# Reviewing a nanobody against a bacterial nucleotidyltransferase domain

A valine on one of the target's helices forms a small hydrophobic landmark, touched by two loops of the starting nanobody. The target is a nucleotidyltransferase domain-containing protein from an Alphaproteobacteria bacterium, and the binder is a 117-residue VHH.

Target sequence: MHTISEPFEAARFAASVVRRHIPDPSYKVFLFGSRADGSAHERSDIDIGIEGPAPVASAILAAIEDDLEEAPTLYSFDFVDFSRLPEKVRQVAQTRTSL

Starting nanobody: QVQLQESGGGLVEAGGSLRLSCLGSGLDYKILIAGWFRQAPGKEREFVASILWRDPGTNYADSVKGRFTISRDNAKNTVYLQMSSLKPEDTAVYYCAGATSGPSAVWGQGTQVTVSS

Modelled complex:
């Protein structure tokens, strides 16, 4: 039984889940928040963002969230479609790490 | 459903201070990014500040940097905007906004802030 214990490995696994549902390369998948800027605590969630030319369909977002809840890791993921947010709100995620 | 409710607006003299609150409520929701926007009469709604809900991270419009502070109290599901050194130009309806998990963004109803000279 394999559990992903390293947070960046867990983030890359989450990105692979996203890519299964959204293979279009015009959508960028990235880590943001404390894991991206190096300020994360051991218990910090893993914040995953996606951004592309159009909002992602609600059914696709739900499927991604369901698959992430089954990920073989102790970390919790937060998943945000930045394409649905006003541009200035997106500026909160100034530090991003491409996944 | 997630709902946002602003409070704390009012009339204040220039140079004064005011604290806005934004209470979130709703079943089975998570706010991931919260923000404050404002709209003066005859102008477009503009960004004021935003904050990440669970991690460090804030952003401010240049016009409010050094005077306004956004903060949160996760236990109370509340986001605050502490406004100091207020100017008449800060007069506007202030709106709280939140990005939630899943497909939604939500807005509050707004609270009026009036700064007299």
């Amino acid at each position: 039984m394999h559990t992903i214990s390293e947070p960046f490995e867990a983030a890359r696994f989450a990105a692979s889940v996203v890519r299964r549902h959204i293979p279009d390369p015009s959508y960028k998948v990235f880590l943001f928040g404390s894991r991206a800027d190096g300020s994360a605590h051991e218990r910090s969630d893993i914040d995953i963002g996606i951004e592309g030319p159009a909002p992602v369909a609600s059914a696709i977002l739900a499927a991604i969230e369901d698959d992430l809840e089954e990920a073989p890791t102790l970390y919790s993921f937060d998943f945000v479609d930045f394409s649905r947010l006003p541009e200035k709100v997106r500026q909160v995620a100034q530090t991003r790490t491409s996944l | 459903q997630v709902q946002l409710q602003e409070s704390g607006g009012g009339l204040v003299e220039a140079g004064g201070s005011l604290r806005l609150s934004c209470l979130g409520s709703g079943l089975d929701y998570k706010i991931l990014i919260a923000g404050w926007f404002r709209q003066a009469p005859g102008k477009e709604r503009e960004f004021v500040a935003s904050i990440l809900w669970r991690d460090p991270g804030t952003n401010y419009a240049d016009s409010v940097k050094g005077r306004f502070t956004i903060s949160r109290d996760n236990a109370k599901n509340t986001v605050y905007l502490q406004m100091s050194s207020l100017k008449p130009e800060d007069t506007a309806v202030y709106y709280c906004a939140g990005a939630t998990s899943g497909p939604s963004a939500v807005w509050g109803q707004g609270t009026q802030v009036t700064v007299s000279s």

All structures and outcomes here are computed, and none has experimental support. Residues are numbered sequentially along each chain, without an antibody numbering scheme.

That valine is the target's V92. Together with F32, V80, F82, L85 and V89 it forms a nonpolar surface, met by the binder's L32, I33, F37, L52 and A99. Nearby, the target's D45, D47 and D78 make an acidic patch that faces the binder's CDR2. Each step makes one or two swaps in the current lead, the best design up to that point.

## I33T and N59Y

Introducing I33T and N59Y is predicted to lower affinity for the target, so the starting design remains the lead. In CDR1, I33 rests against the target's F82 and V92, while N59 in CDR2 hydrogen-bonds to the target's Q91 and Q94. The variant cannot be placed reliably. Threonine brings a hydroxyl to a nonpolar spot and tyrosine replaces a compact amide with a large ring, and either could be responsible.

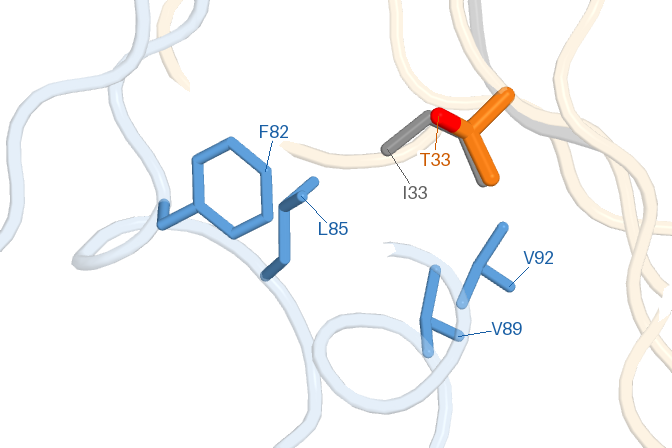
I33T laid onto the earlier pose near the target's F82, L85, V89 and V92, with the old side chain gray, the new one orange and target residues blue. Each close-up shows one of several predicted models, with close polar atoms joined by dashes; some don't hold up in repeat predictions, and the text doesn't count them.

## L52F and P103Q

The variant with L52F and P103Q is judged a worse binder than the current lead in the prediction. L52 in CDR2 sits against the target's F32 and V92, and P103 in CDR3 against the target's S58. No dependable model of the new complex emerges. The ring may crowd the leucine's site, or losing proline may loosen CDR3.

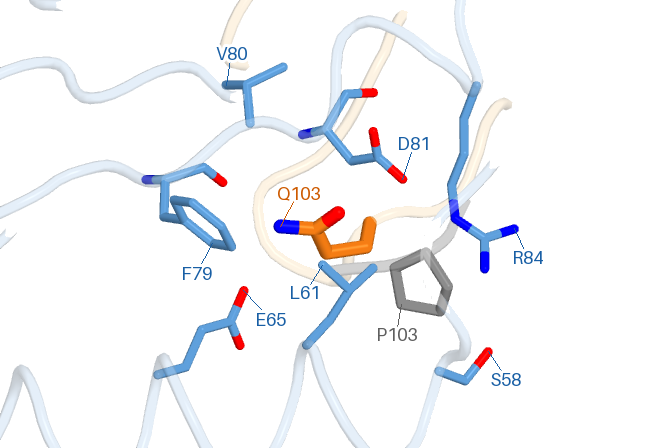
P103Q laid onto the earlier pose, with the target's S58, L61, E65 and R84.

## L52I and P56G

Applied together, L52I and P56G are predicted to be detrimental to binding. Isoleucine moves the branch point of the side chain that meets the target's F32 and V92. Glycine replaces a CDR2 proline that only grazes the target's S34 and S39. The variant's position on the target is uncertain, and the pair alone cannot show which swap matters.

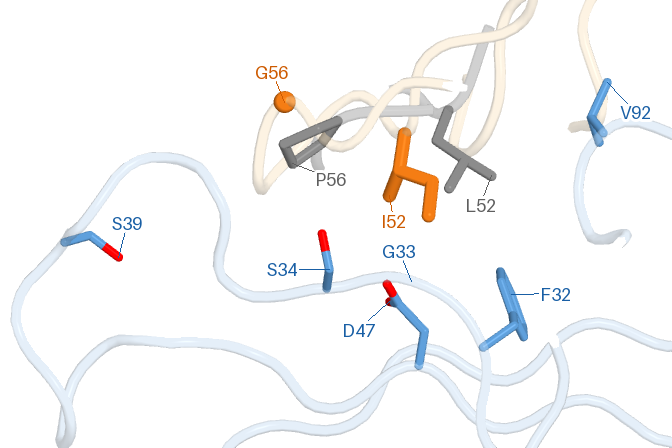
L52I and P56G, with the target's F32, S34, S39 and V92.

## P56G

P56G on its own gives weaker computed binding, again without a trustworthy pose. Since the proline hardly contacts the target, its value probably lies in holding CDR2 in shape, which flexible glycine would do poorly. This swap could account for the previous loss, leaving the effect of L52I unresolved.

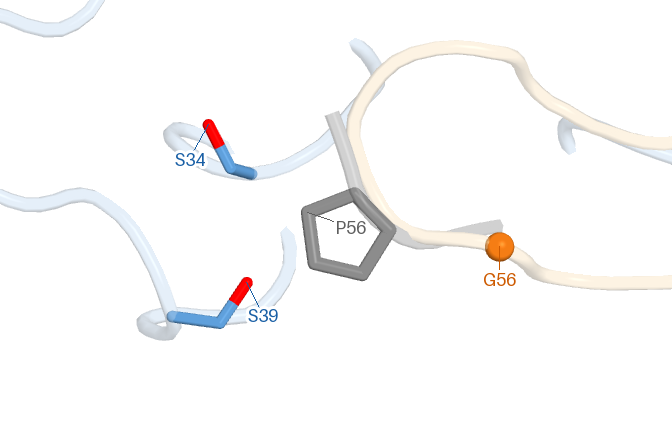
P56G beside the target's S34 and S39.

## D55S and A105V

With D55S and A105V, predicted affinity improves, and this variant becomes the current lead. In CDR2, D55 hydrogen-bonds to the target's S34 but holds a negative charge close to the target's D47. The neutral serine lies against the target's G33 and S34 and hydrogen-bonds to D37. In CDR3, A105 has no lasting contact, and valine just brushes the target's L85.

Elsewhere, the binder's T58 backbone gains a hydrogen bond to the target's Q94 and the binder's S101 meets D78, while A99 leaves the target's L85. Relief of charge repulsion is a plausible explanation, though neither swap is tested alone.

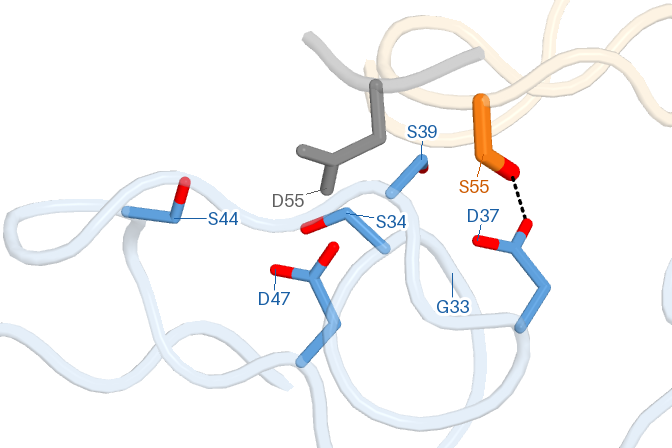
D55S among the target's G33, S34, D37 and D47.

## L32Y and S101T

L32Y with S101T is expected to leave the nanobody less able to bind, and neither is kept. Tyrosine in CDR1 touches the same target residues as leucine, D78 and V80. In CDR3, S101 contacts the target's D78 and hydrogen-bonds to the F79 backbone, whereas threonine only skims E65 and F79.

The binder's I33 and A99 gain some packing, but its S55, T58 and G102 lose hydrogen bonds, the last a backbone pairing with the target's F79. Added bulk at either position may push CDR3 off that strand.

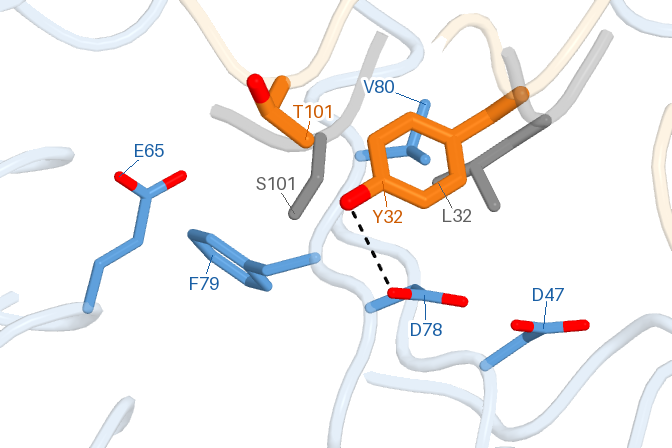
L32Y and S101T, with the target's E65, D78, F79 and V80.

## I33V and P103R

Introducing I33V and P103R lowers the predicted affinity, leaving the lead unchanged. Valine, one carbon shorter than isoleucine, loses the target's F82 and makes only glancing contact with V89 and V92. Arginine gives up proline's contact with the target's S58 and lies at the edge of the target's R84, a like charge. The binder's T58 also loses its bond to Q94. Both swaps offer plausible reasons for the decline.

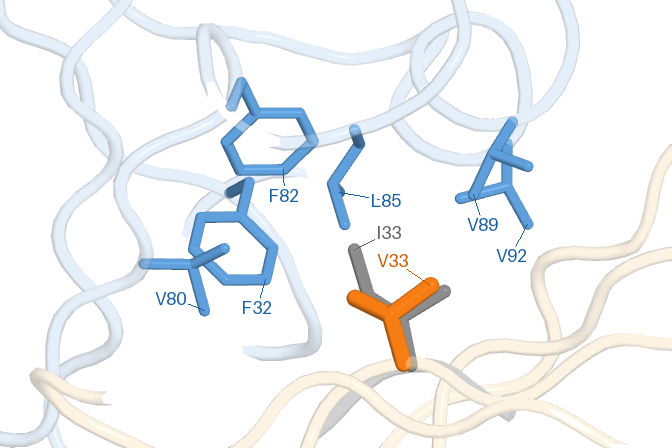
I33V, with the target's F82, L85, V89 and V92.

## L52Y and S55G

Against the current lead, the modelled binding of the variant with L52Y and S55G is judged far worse. No convincing arrangement of the complex is found. Tyrosine may be too large for the leucine's place between the target's F32 and V92, while glycine removes the hydroxyl available to the target's D37 and adds flexibility to CDR2.

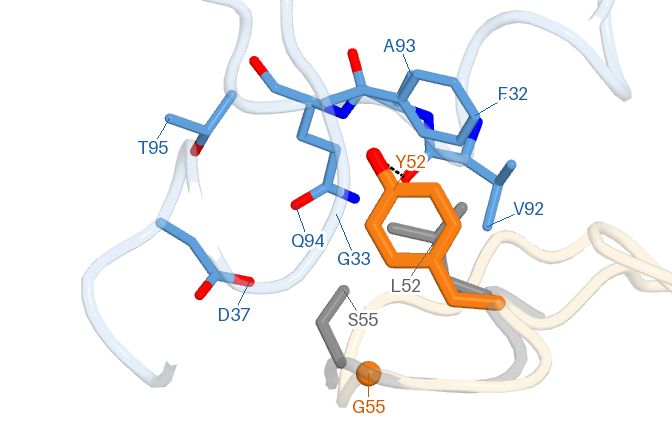
L52Y and S55G, with the target's F32, G33, D37 and V92.

## L52V and T58L

L52V and T58L together are predicted to be highly detrimental, and the binding mode is left undetermined. Valine may be too short to reach both F32 and V92 on the target. The binder's T58 bonds to the target's Q94 through its backbone, so leucine would presumably disturb that bond only indirectly, by altering the local structure.

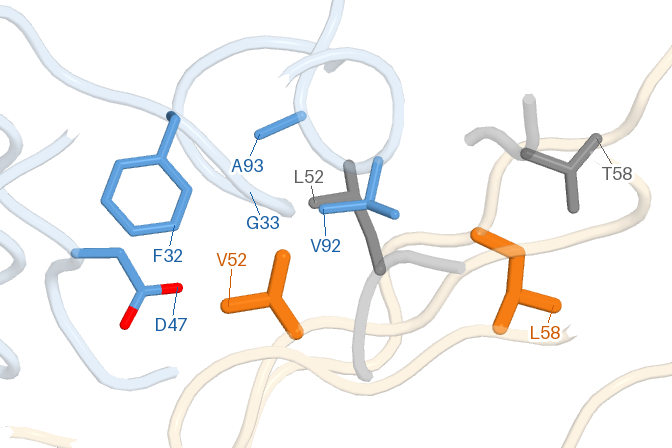
L52V and T58L, with the target's F32, V92 and A93.

## L32V

The calculation for L32V gives tighter binding, and the swap joins the current lead. Valine retains leucine's contacts with the target's D78 and V80 and adds the target's F32. The binder's P103 also meets the target's L61, although S55 loses its hydrogen bond to D37.

The gain belongs to this one swap. A compact side chain may let CDR1 settle more snugly on the target's strands, which is consistent with the poorer showing of the variant carrying tyrosine here.

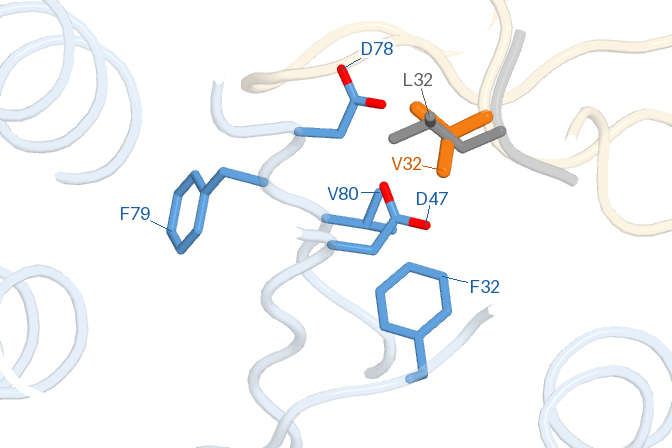
L32V against the target's F32, D78 and V80.

## S50M

With S50M, predicted affinity worsens, and serine stays. This CDR2 serine touches the target's V89 and V92, while methionine holds only V92. A hydrophobic side chain might seem suited to two valines, but there is probably too little room for a long one.

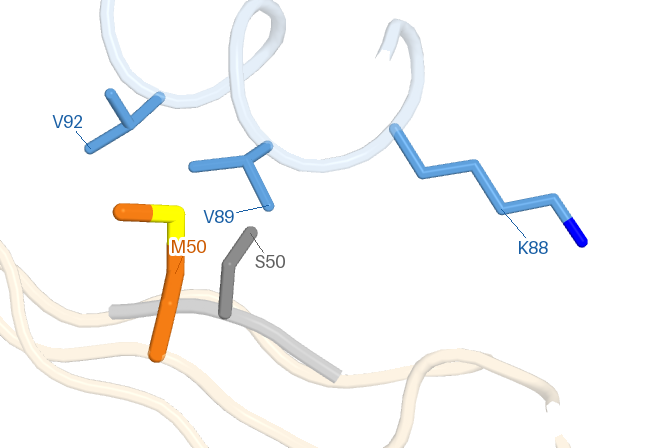
S50M near the target's K88, V89 and V92.

## R54S and G57S

R54S with G57S is expected to make the nanobody better able to bind, and both CDR2 swaps enter the current lead. R54 forms salt bridges with the target's D45 and D78. Serine trades these for hydrogen bonds to the target's D47 and S34 backbone. G57 scarcely reaches the target's V92, whereas S57 hydrogen-bonds to its backbone.

The binder's S55 regains its bond to the target's D37 while slipping off G33, and the G102 backbone gains a bond to the target's E65. Several short hydrogen bonds may outweigh a flexible arginine's salt bridges, but the credit cannot be divided between the swaps.

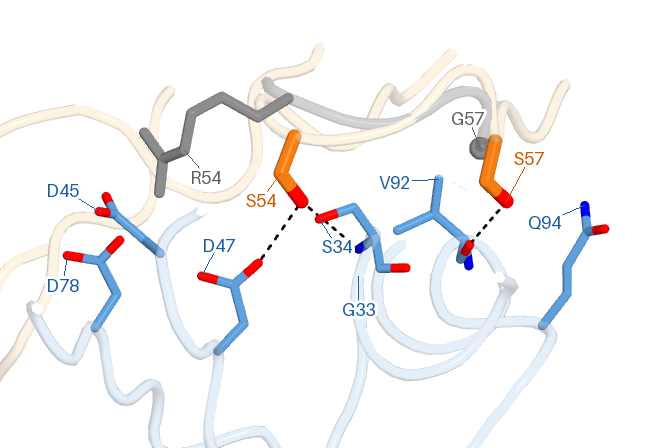
R54S and G57S, with the target's S34, D45, D47, D78 and V92.

## S50W

Introducing S50W sharply lowers the predicted affinity, and it is dropped. Tryptophan touches the target's V92, as serine does, but its neighbours are disturbed. The binder's L52 picks up the target's G33, while framework F47 loses V89, S54 loses the S34 backbone and S55 loses D37. Taken with methionine, this suggests that bulk here displaces CDR2.

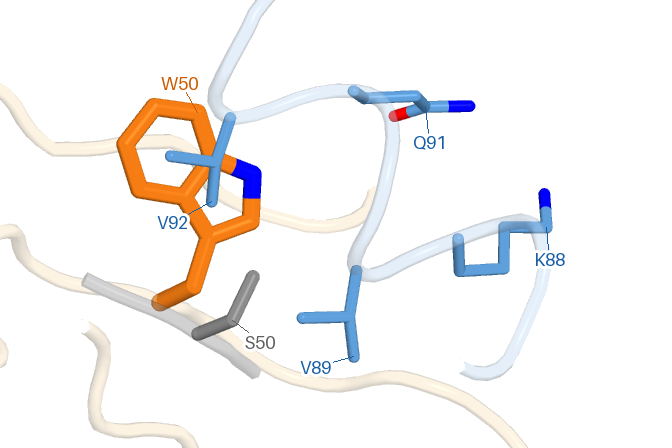
S50W, with the target's K88, V89, Q91 and V92.

## T58S and S104L

The variant with T58S and S104L is judged about equal to the current lead in predicted binding, and the lead stands. Serine preserves the backbone hydrogen bond to the target's Q94, which evidently does not need threonine's methyl group. At CDR3 position 104, neither serine nor leucine makes persistent contact with the target.

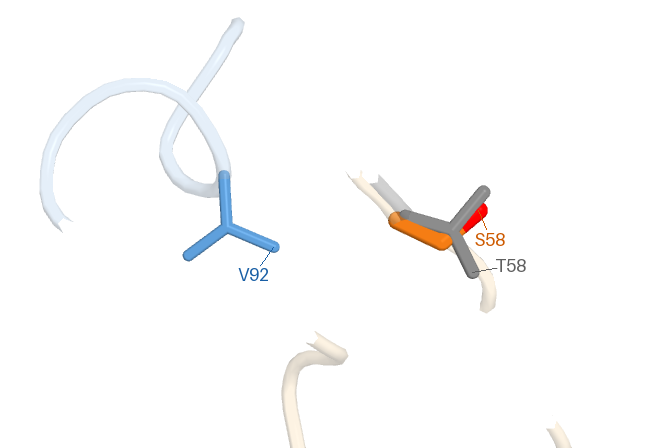
T58S beside the target's V92.

## S54R and P103Y

Applied to the current lead, S54R and P103Y are predicted to harm binding, and neither is adopted. Arginine restores the salt bridges to the target's D45 and D78 at the expense of serine's bonds to S34 and D47. Tyrosine lies against the target's L61 and R84, which proline now only grazes. The contacts alone do not explain the loss, though the result agrees with the earlier advantage of the design carrying S54.

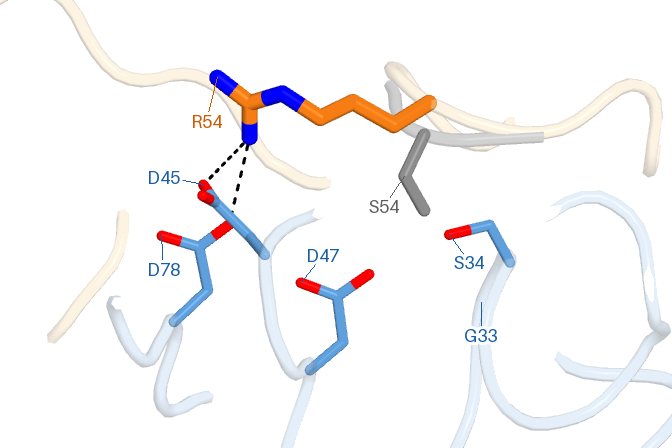
S54R, with the target's S34, D45, D47 and D78.

## S55N

Computed binding is weaker for S55N, so serine is retained. Asparagine keeps the contact with the target's S34 and the hydrogen bond to D37, and adds G33. The binder's S50 also regains the target's V89. These contacts give no clear reason for the decline, though the larger amide may fit the loop less comfortably.

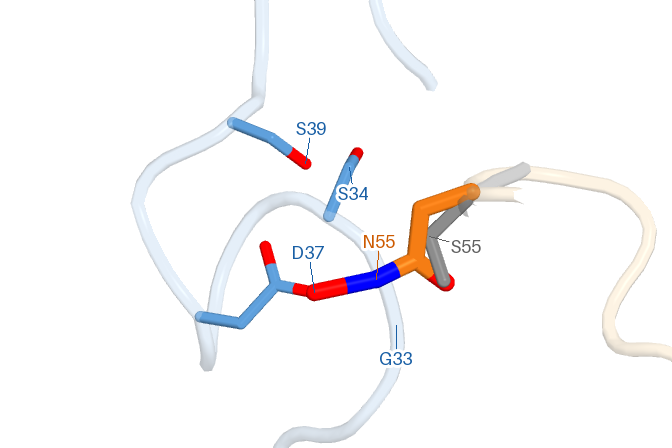
S55N among the target's G33, S34, D37 and S39.

## The resulting design

The best design carries L32V, R54S, D55S, G57S and A105V. It is predicted to bind far better than the starting nanobody, with moderate confidence in the modelled interface.

Final sequence: QVQLQESGGGLVEAGGSLRLSCLGSGLDYKIVIAGWFRQAPGKEREFVASILWSSPSTNYADSVKGRFTISRDNAKNTVYLQMSSLKPEDTAVYYCAGATSGPSVVWGQGTQVTVSS

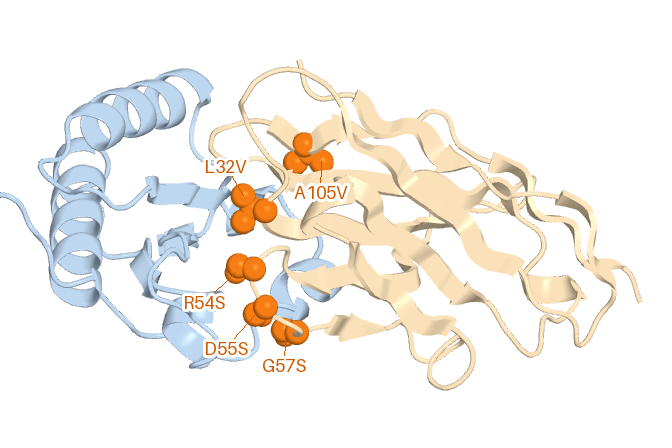
The whole final complex, with the target pale blue, the binder pale orange and side chains that differ from the start as orange spheres.

## What this target wants from a binder

The predictions favor closely fitting hydrophobic side chains at the centre. The binder's V32 covers the target's F32, D78 and V80, while I33 and L52 meet V92, reaching F82 and F32 respectively. Framework F37 and F47 cover the target's P86, K88 and V89. Every variant altering binder position 33 or 52 fares worse, although each includes a second swap.

Around that centre, the models favor small, neutral hydrogen-bonding residues. The binder's S54, S55 and S57 engage the target's S34, D37, D47 and V92 backbone, while T58 and N59 meet Q94, Q91 and the K88 backbone. In CDR3, S101 and G102 bond to the target's E65 and F79 backbone. The target's D45 and D78 still have a positive partner in the final model, the binder's K30.

The predictions argue against bulk at binder position 50, glycine in place of P56 and asparagine at 55. Evidence from paired swaps also discourages aspartate at 55, arginine at 54 and replacing P103. Serine at 58 and leucine at 104 appear tolerated together, with no predicted gain.